Fitting a minibinder to a bacterial Aha1-like domain

Burying greasy side chains favors binding, but burying a charge without a partner is costly. This site mixes both chemistries: methionines, isoleucines and tryptophans lie near arginines and acidic loop residues. The target is a bacterial Activator of Hsp90 ATPase homologue 1/2-like C-terminal domain-containing protein, and the binder is a helical chain of 91 residues. All structures and binding effects here are computed, not measured.

Target: MSETHAIVVEKGLPYAPETIWRMLTDSALIAKWLMPNDFVASVGHRFTFKTRPMGDWDGVVHCEVLECEPPRLLRYSWKGGADSNPDYGSKLDSEVTFTLAPVEGGTQLRMIHDGFRFPGNAIAFEMMGPGWARIMDRIASLAAEA

Starting binder: MSLYDELKELLKELFGNGDKPVPSEEEFNKIFKKISKLFKKHPEEMVKLMKKAENDEEVKEWFKYYKKEEGLDDDIDLSLFWFEMMAGLLQ

Predicted complex (target, then binder):
């Protein structure tokens, strides 16, 4: 069995956890920092992120809310890709977890995207890590504008 | 023609450059499939070259044109754009 790998990005933000929680759970705000979606913060809610179709992939990431403990923990599944796309590796069957820990002067936001299996998901892992870092910066910038 | 030159020509077609309109969704997908084939053939080098492209001033200007034509937020950069595309490619 392939070993799983995780992308971990942390960022200290000078805002209350409730402010950051709204950024993570309001569908319209999520669309600004990530992708169009129909997210609802309710365990068991199935939703999608949608982008342009690419190759054999229809542009849809299938998700389900797995844990939701406002304002400190949000976890959802992240299932994307097509089984029939041999040009780019294995289907991605993963989880995204956000945790918010209060600290002096603000909140420590941590994102963990876990479930990358090598070798099939190795390129995804390498290419998505920098993107997640930019996404965390974008969350911070949009929160400052609110 | 180097592998980077091949990638860069495909990115020019993908984003347009003011002389031509941005590609249709169907055309975009065909260009993307060509990029995906380069990844299959040269996986480790293509990761490095995509990162190189993020700092290429010509590619950044083509992407700026693309963002304007597609109505994308000005602060979206190539790393965010690639994240969205890679989320789908790996799958």
């Amino acid at each position: 069995m392939s070993e799983t790998h995780a992308i971990v990005v942390e960022k200290g933000l000078p805002y209350a956890p409730e402010t950051i929680w709204r950024m993570l759970t309001d569908s319209a705000l999520i669309a600004k920092w990530l992708m169009p979606n129909d997210f609802v913060a309710s365990v068991g809610h199935r939703f999608t992120f949608k982008t342009r179709p690419m190759g054999d992939w229809d542009g849809v990431v299938h998700c389900e809310v797995l844990e939701c403990e406002p304002p400190r923990l949000l976890r959802y599944s992240w299932k994307g890709g097509a089984d029939s796309n041999p040009d780019y590796g294995s289907k991605l069957d993963s989880e995204v977890t956000f945790t918010l820990a209060p600290v002096e002067g603000g909140t420590q936001l941590r994102m963990i995207h876990d479930g990358f299996r090598f070798p099939g998901n190795a390129i995804a892992f390498e290419m998505m890590g920098p993107g997640w870092a930019r996404i965390m910066d974008r969350i911070a910038s949009l929160a400052a504008e609110a | 023609m180097s592998l980077y030159d091949e990638l860069k020509e495909l990115l020019k077609e993908l984003f347009g450059n003011g002389d031509k309109p941005v590609p249709s969704e169907e055309e975009f997908n065909k260009i993307f499939k060509k990029i995906s084939k380069l990844f299959k053939k040269h996986p480790e080098e293509m990761v490095k070259l995509m990162k190189k492209a993020e700092n290429d001033e010509e590619v950044k200007e083509w992407f700026k044109y693309y963002k304007k034509e597609e109505g994308l937020d000005d602060d979206i950069d190539l790393s965010l754009f690639w994240f969205e595309m890679m989320a789908g490619l790996l799958q």

Each round mutates the baseline, the best binder so far. Mutations are always in the binder, and target residues are identified as such.

1. Problem: F39, in helix 2, rests on target I123. The terminal Q91 lies against target G80 and G81 and makes a backbone hydrogen bond to target A82. What does F39R+Q91T do? Solution: The variant ranks worse and is dropped. No reliable pose emerges. Putting a charge beside isoleucine may be costly, but either mutation could be responsible.

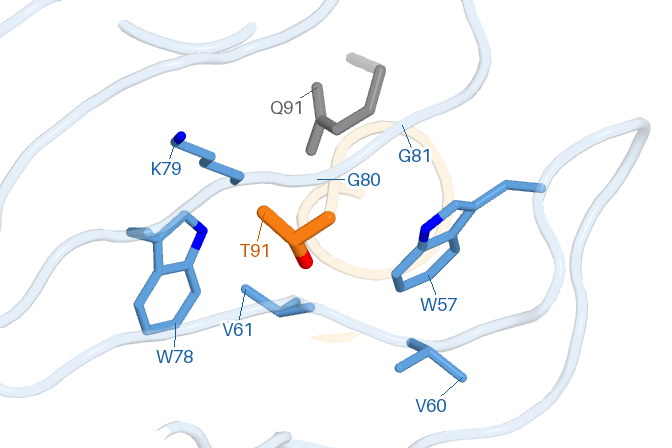
Q91T overlaid on the earlier pose near target W57, G80 and G81, with the old side chain gray, the new one orange and target residues blue. In every panel, a dashed line is a polar contact in that particular model; the description keeps to bonds found in a majority of the models.

2. Problem: L80, in helix 5, sits against target R134, I135 and R138. How does L80A fare? Solution: Predicted binding is reduced, and leucine stays. The model cannot place this variant with confidence. Alanine is probably too small to cover the isoleucine and the nonpolar stems of the arginines.

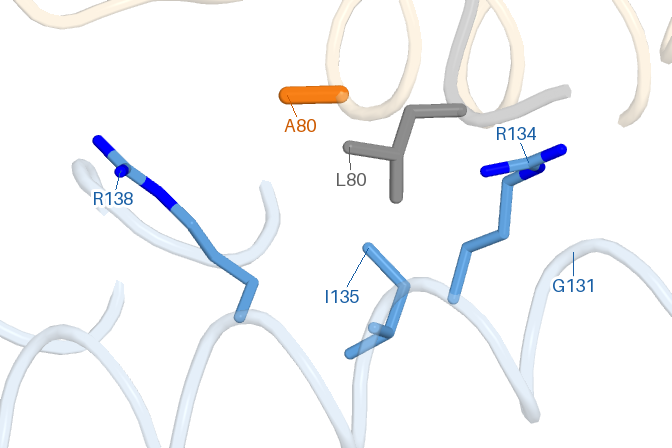
L80A beside target R134, I135 and R138.

3. Problem: K40, in helix 2, forms a salt bridge with target D87. L90, in helix 5, contacts target Y88, I123 and A124. What follows from K40F+L90Y? Solution: The pair comes out behind in the prediction and is discarded. Its pose is uncertain. Phenylalanine cannot make the salt bridge and tyrosine may crowd its neighbors, but these effects cannot be separated.

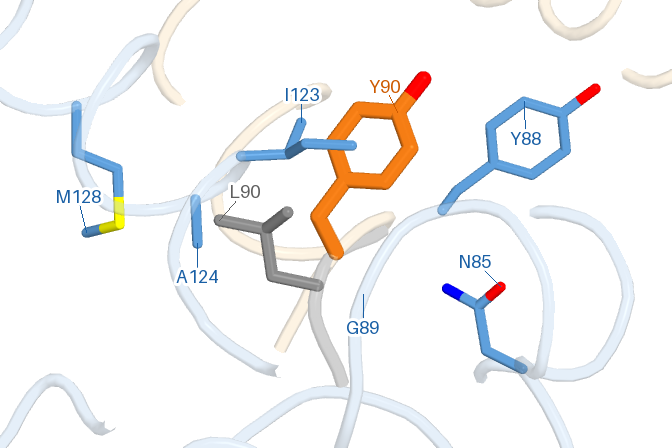
L90Y near target Y88, I123 and A124.

4. Problem: A87, in helix 5, only grazes target W57. What happens with A87P? Solution: The modelled interaction gets stronger, and A87P enters the baseline. Proline packs against target W57. Elsewhere, binder D75 gains a salt bridge to target R134, while binder L90 leaves target Y88. Proline often disrupts helices, but near this helix's end its ring may offer tryptophan a useful nonpolar surface at little cost.

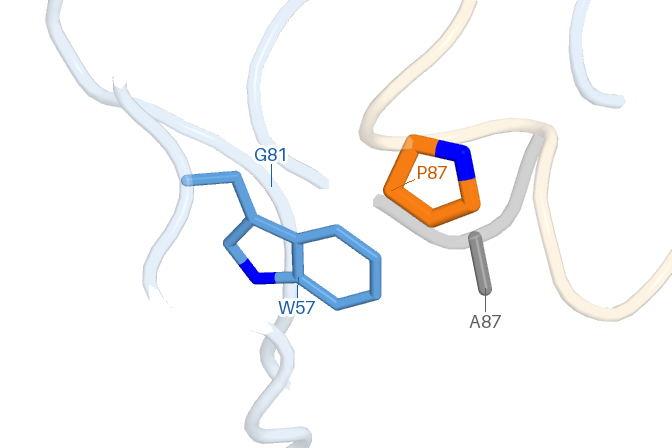
A87P with target W57 and G81.

5. Problem: M86, in helix 5, nestles against target A124, M127 and M128. What is the effect of M86F? Solution: It is expected to reduce affinity, so methionine remains. The ring reaches target I123 and keeps A124 and M127, but misses M128. Binder F39 and V47 lose target I123, and the bridge from binder D75 to target R134 disappears. A flexible chain seems to fit here better than a rigid ring.

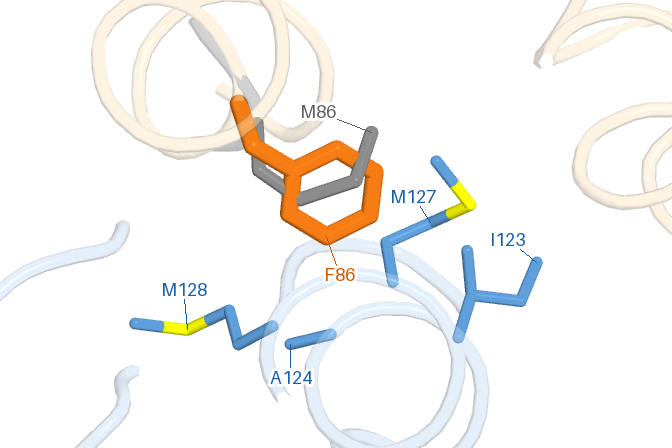
M86F among target I123, A124, M127 and M128.

6. Problem: L90 now contacts target G89, I123 and A124, with a backbone hydrogen bond to target N85. How does L90V compare? Solution: Predicted binding is essentially unchanged, and the baseline keeps leucine. Valine retains target G89 and I123 but loses the rest, suggesting that a smaller nonpolar group suffices.

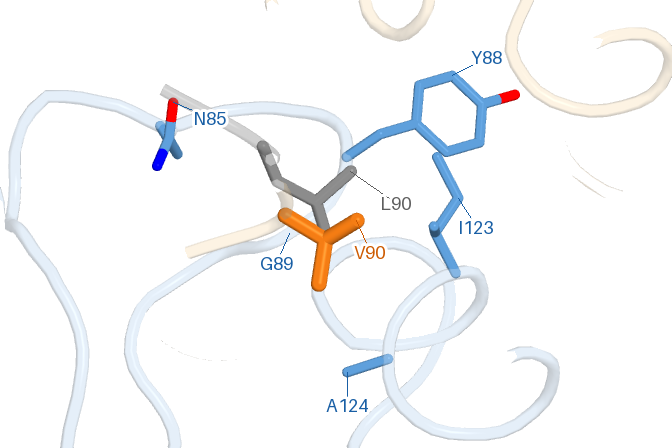
L90V near target N85, G89, I123 and A124.

7. Problem: K51, in helix 3, pairs with target E126, and L90 still lies on target G89, I123 and A124. What does K51R+L90K bring? Solution: This variant ranks worse and is set aside. Arginine merely brushes target E126, and lysine makes only glancing contact with target N85, Y88 and A124. Binder F39 and V47 also lose target I123. The missing ion pair, the poorer nonpolar packing or both could explain the result.

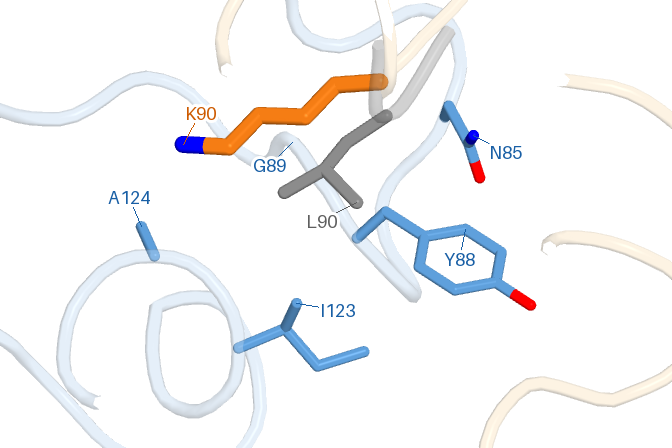
L90K near target N85, Y88, I123 and A124.

8. Problem: D75, in the loop before helix 5, forms salt bridges with target R134 and R138 and a backbone hydrogen bond to R134. What comes of D75P? Solution: The modelled interaction gets weaker, so aspartate stays. Proline simply rests on target R138. Binder D73 loses its bridge to that arginine, and binder D77 its packing on target R134. Removing the charge and constraining the backbone probably unsettle the whole acidic loop.

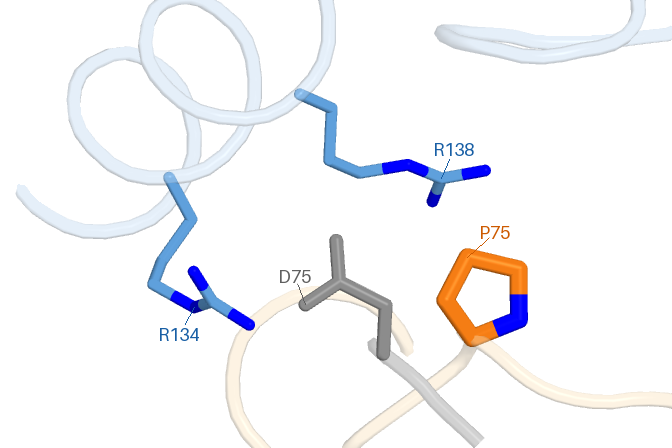
D75P beside target R134 and R138.

9. Problem: P43, in helix 3, touches target Y88 and I123, while D75 engages target R134 and R138. How does P43V+D75E perform? Solution: It comes out far behind in the prediction and is dropped. Valine keeps proline's partners. Glutamate holds target R138 and hydrogen-bonds to target S141, but loses R134 and approaches the like-charged target E145. The longer acid may overreach, although losing proline could also matter.

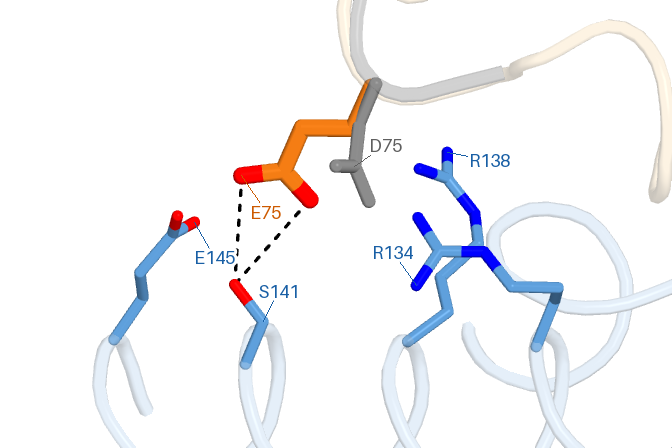
D75E with target R134, R138, S141 and E145.

10. Problem: D73, in the acidic loop, pairs with target R138, and P87 lies on target W57. What results from D73R+P87A? Solution: Predicted binding is reduced, and neither mutation is kept. The pose shifts. Arginine hydrogen-bonds to the backbone of target A31 but sits near the positive target R138, and alanine makes only faint contacts. Undoing round 4 probably hurts, and charge repulsion may add to the loss.

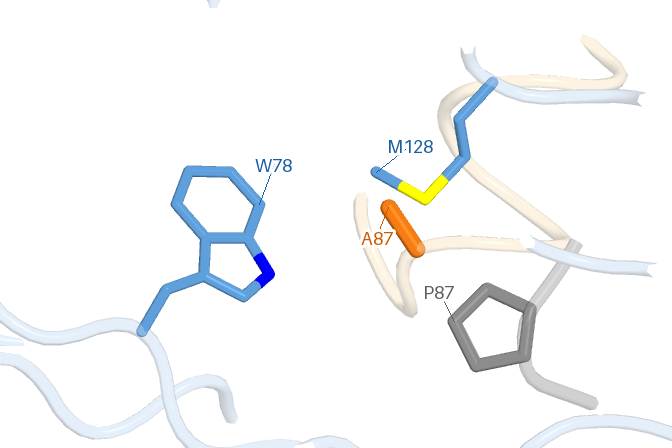
P87A with target W78 and M128.

11. Problem: L80 covers target R134, I135 and R138. What does L80F change? Solution: The variant ranks about level with the baseline, which stands. Phenylalanine keeps target I135 and trades the arginines for target L34, while binder D75 loses its bridge to target R134. Taken with round 2, this suggests that nonpolar bulk matters here more than exact shape.

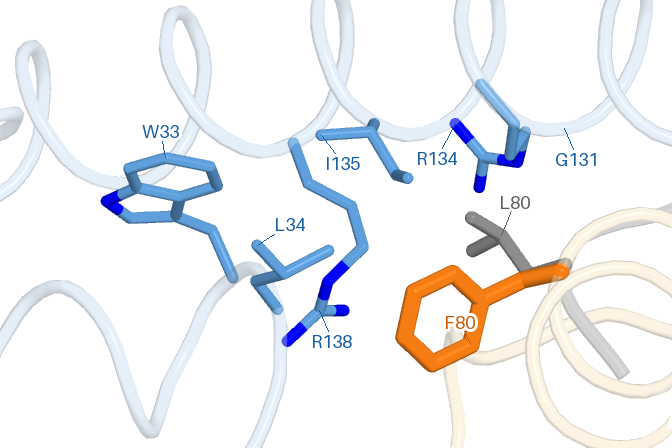
L80F near target L34, R134, I135 and R138.

12. Problem: K40 now only skims target Y88, and S79, in helix 5, contacts target P130. What happens with K40R+S79Y? Solution: The modelled interaction gets much weaker, and the pair is discarded. Arginine forms a salt bridge with target D87. Tyrosine spreads over target P130, G131 and R134 and hydrogen-bonds to the backbone of target M127. However, the pose shifts, and binder F39 and V47 lose target I123. Either larger side chain might make its new contacts at the expense of the overall fit.

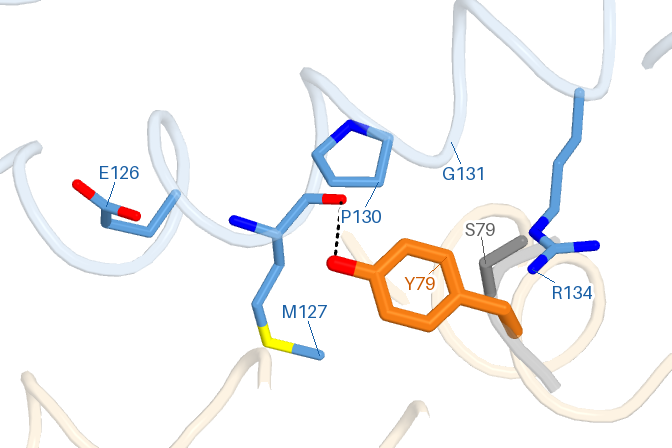
S79Y near target M127, P130, G131 and R134.

13. Problem: F32, in helix 2, lies on target M54, and M50, in helix 3, lies on target M127. How does F32L+M50F fare? Solution: Predicted binding is improved, and both mutations join the baseline. Each new side chain keeps its methionine partner. Binder M86 and P87 gain target S90, while binder M86 loses target M127 and binder P43 loses target Y88. Subtle repacking is plausible, but the contacts neither explain the gain nor single out one mutation.

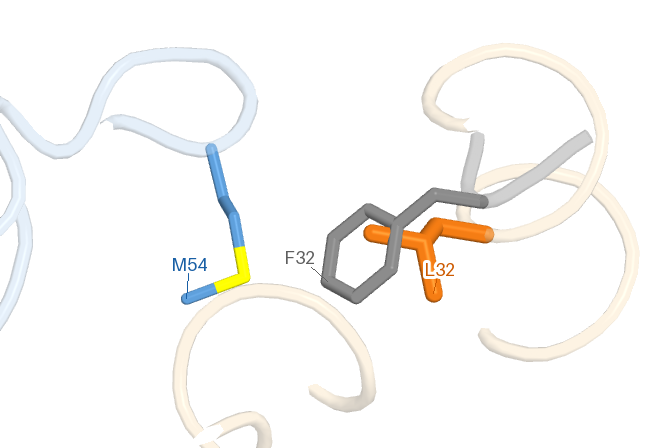
F32L beside target M54.

14. Problem: D77, in the acidic loop, leans on target R134 and forms a salt bridge with it. What is the effect of D77R? Solution: It is expected to reduce affinity sharply and is not kept. The new arginine finds no stable partner, and the pose shifts. Binder E54 now pairs with target R134, and binder D75 loses its backbone hydrogen bond there. Replacing attraction with repulsion is the likely cause.

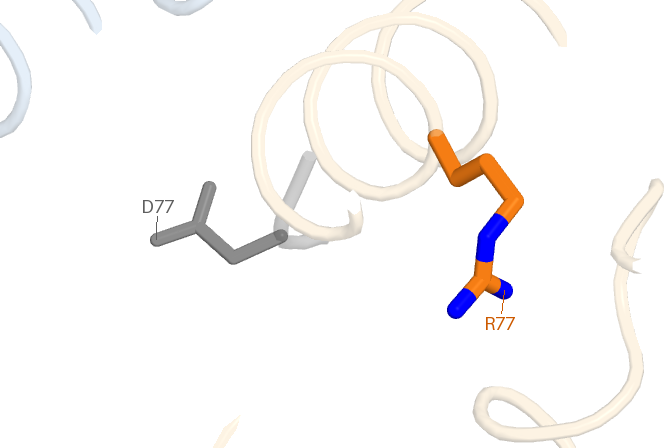
D77R, with no target residue close enough to be drawn.

15. Problem: E84, in helix 5, touches target T51 and hydrogen-bonds to it. What follows from E84V? Solution: Valine comes out ahead in the prediction and is carried forward. It packs on target T51 without the hydrogen bond, and binder P87 gains contact with target G81. That bond may not have repaid the cost of stripping water from a charged group.

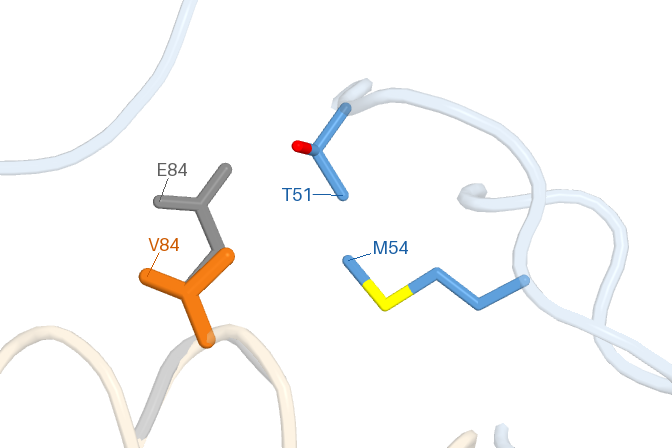
E84V near target T51 and M54.

16. Problem: D77 rests on target R134. F83, in helix 5, fills a pocket lined by target L34, W78, M128, G131, W132 and I135. What does D77Q+F83W do? Solution: The pair ranks far worse, and the baseline stands. Glutamine makes no lasting contact. Tryptophan touches the same pocket residues, but the pose shifts and binder L80 loses target I135 and R138. The larger ring may lever helix 5 away, though round 14 suggests that losing aspartate could also be to blame.

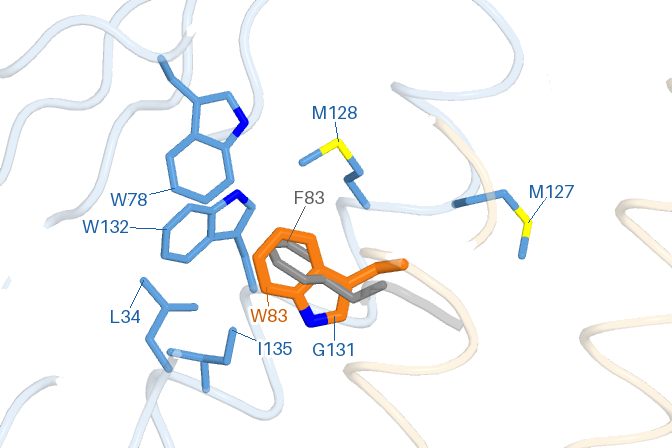
F83W among target L34, W78, M128, G131, W132 and I135.

The best design overall is the baseline from round 15, carrying F32L+M50F+E84V+A87P. It ranks far better than the start, and its interface is predicted with confidence.

Final binder: MSLYDELKELLKELFGNGDKPVPSEEEFNKILKKISKLFKKHPEEMVKLFKKAENDEEVKEWFKYYKKEEGLDDDIDLSLFWFVMMPGLLQ

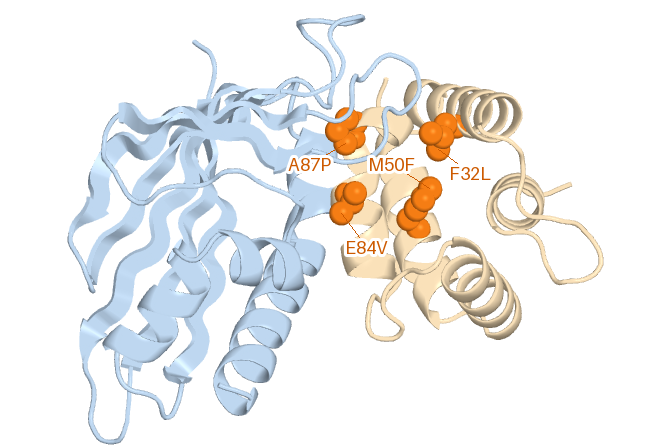
The final complex, with the target pale blue, the binder pale orange and side chains that differ from the start as orange spheres.

For this target, the predictions favor a largely nonpolar helix 5 flanked by an acidic loop. Binder F83 occupies the aromatic-lined pocket, although it was never mutated alone. Around it, position 80 prefers leucine or phenylalanine to alanine, 84 prefers valine to glutamate, 86 prefers methionine to phenylalanine, and 87 prefers proline to alanine against target W57. Position 90 accepts leucine or valine. Binder L32 and F50, favored as a pair, cover target M54 and M127, while binder F39, P43 and V47 cover target I123.

The predictions also favor keeping binder D73, D75 and D77 opposite target R134 and R138, with the clearest evidence at 75 and 77. They argue against positive charge in that loop, proline at 75, and larger side chains that add local contacts while displacing the rest of the binder.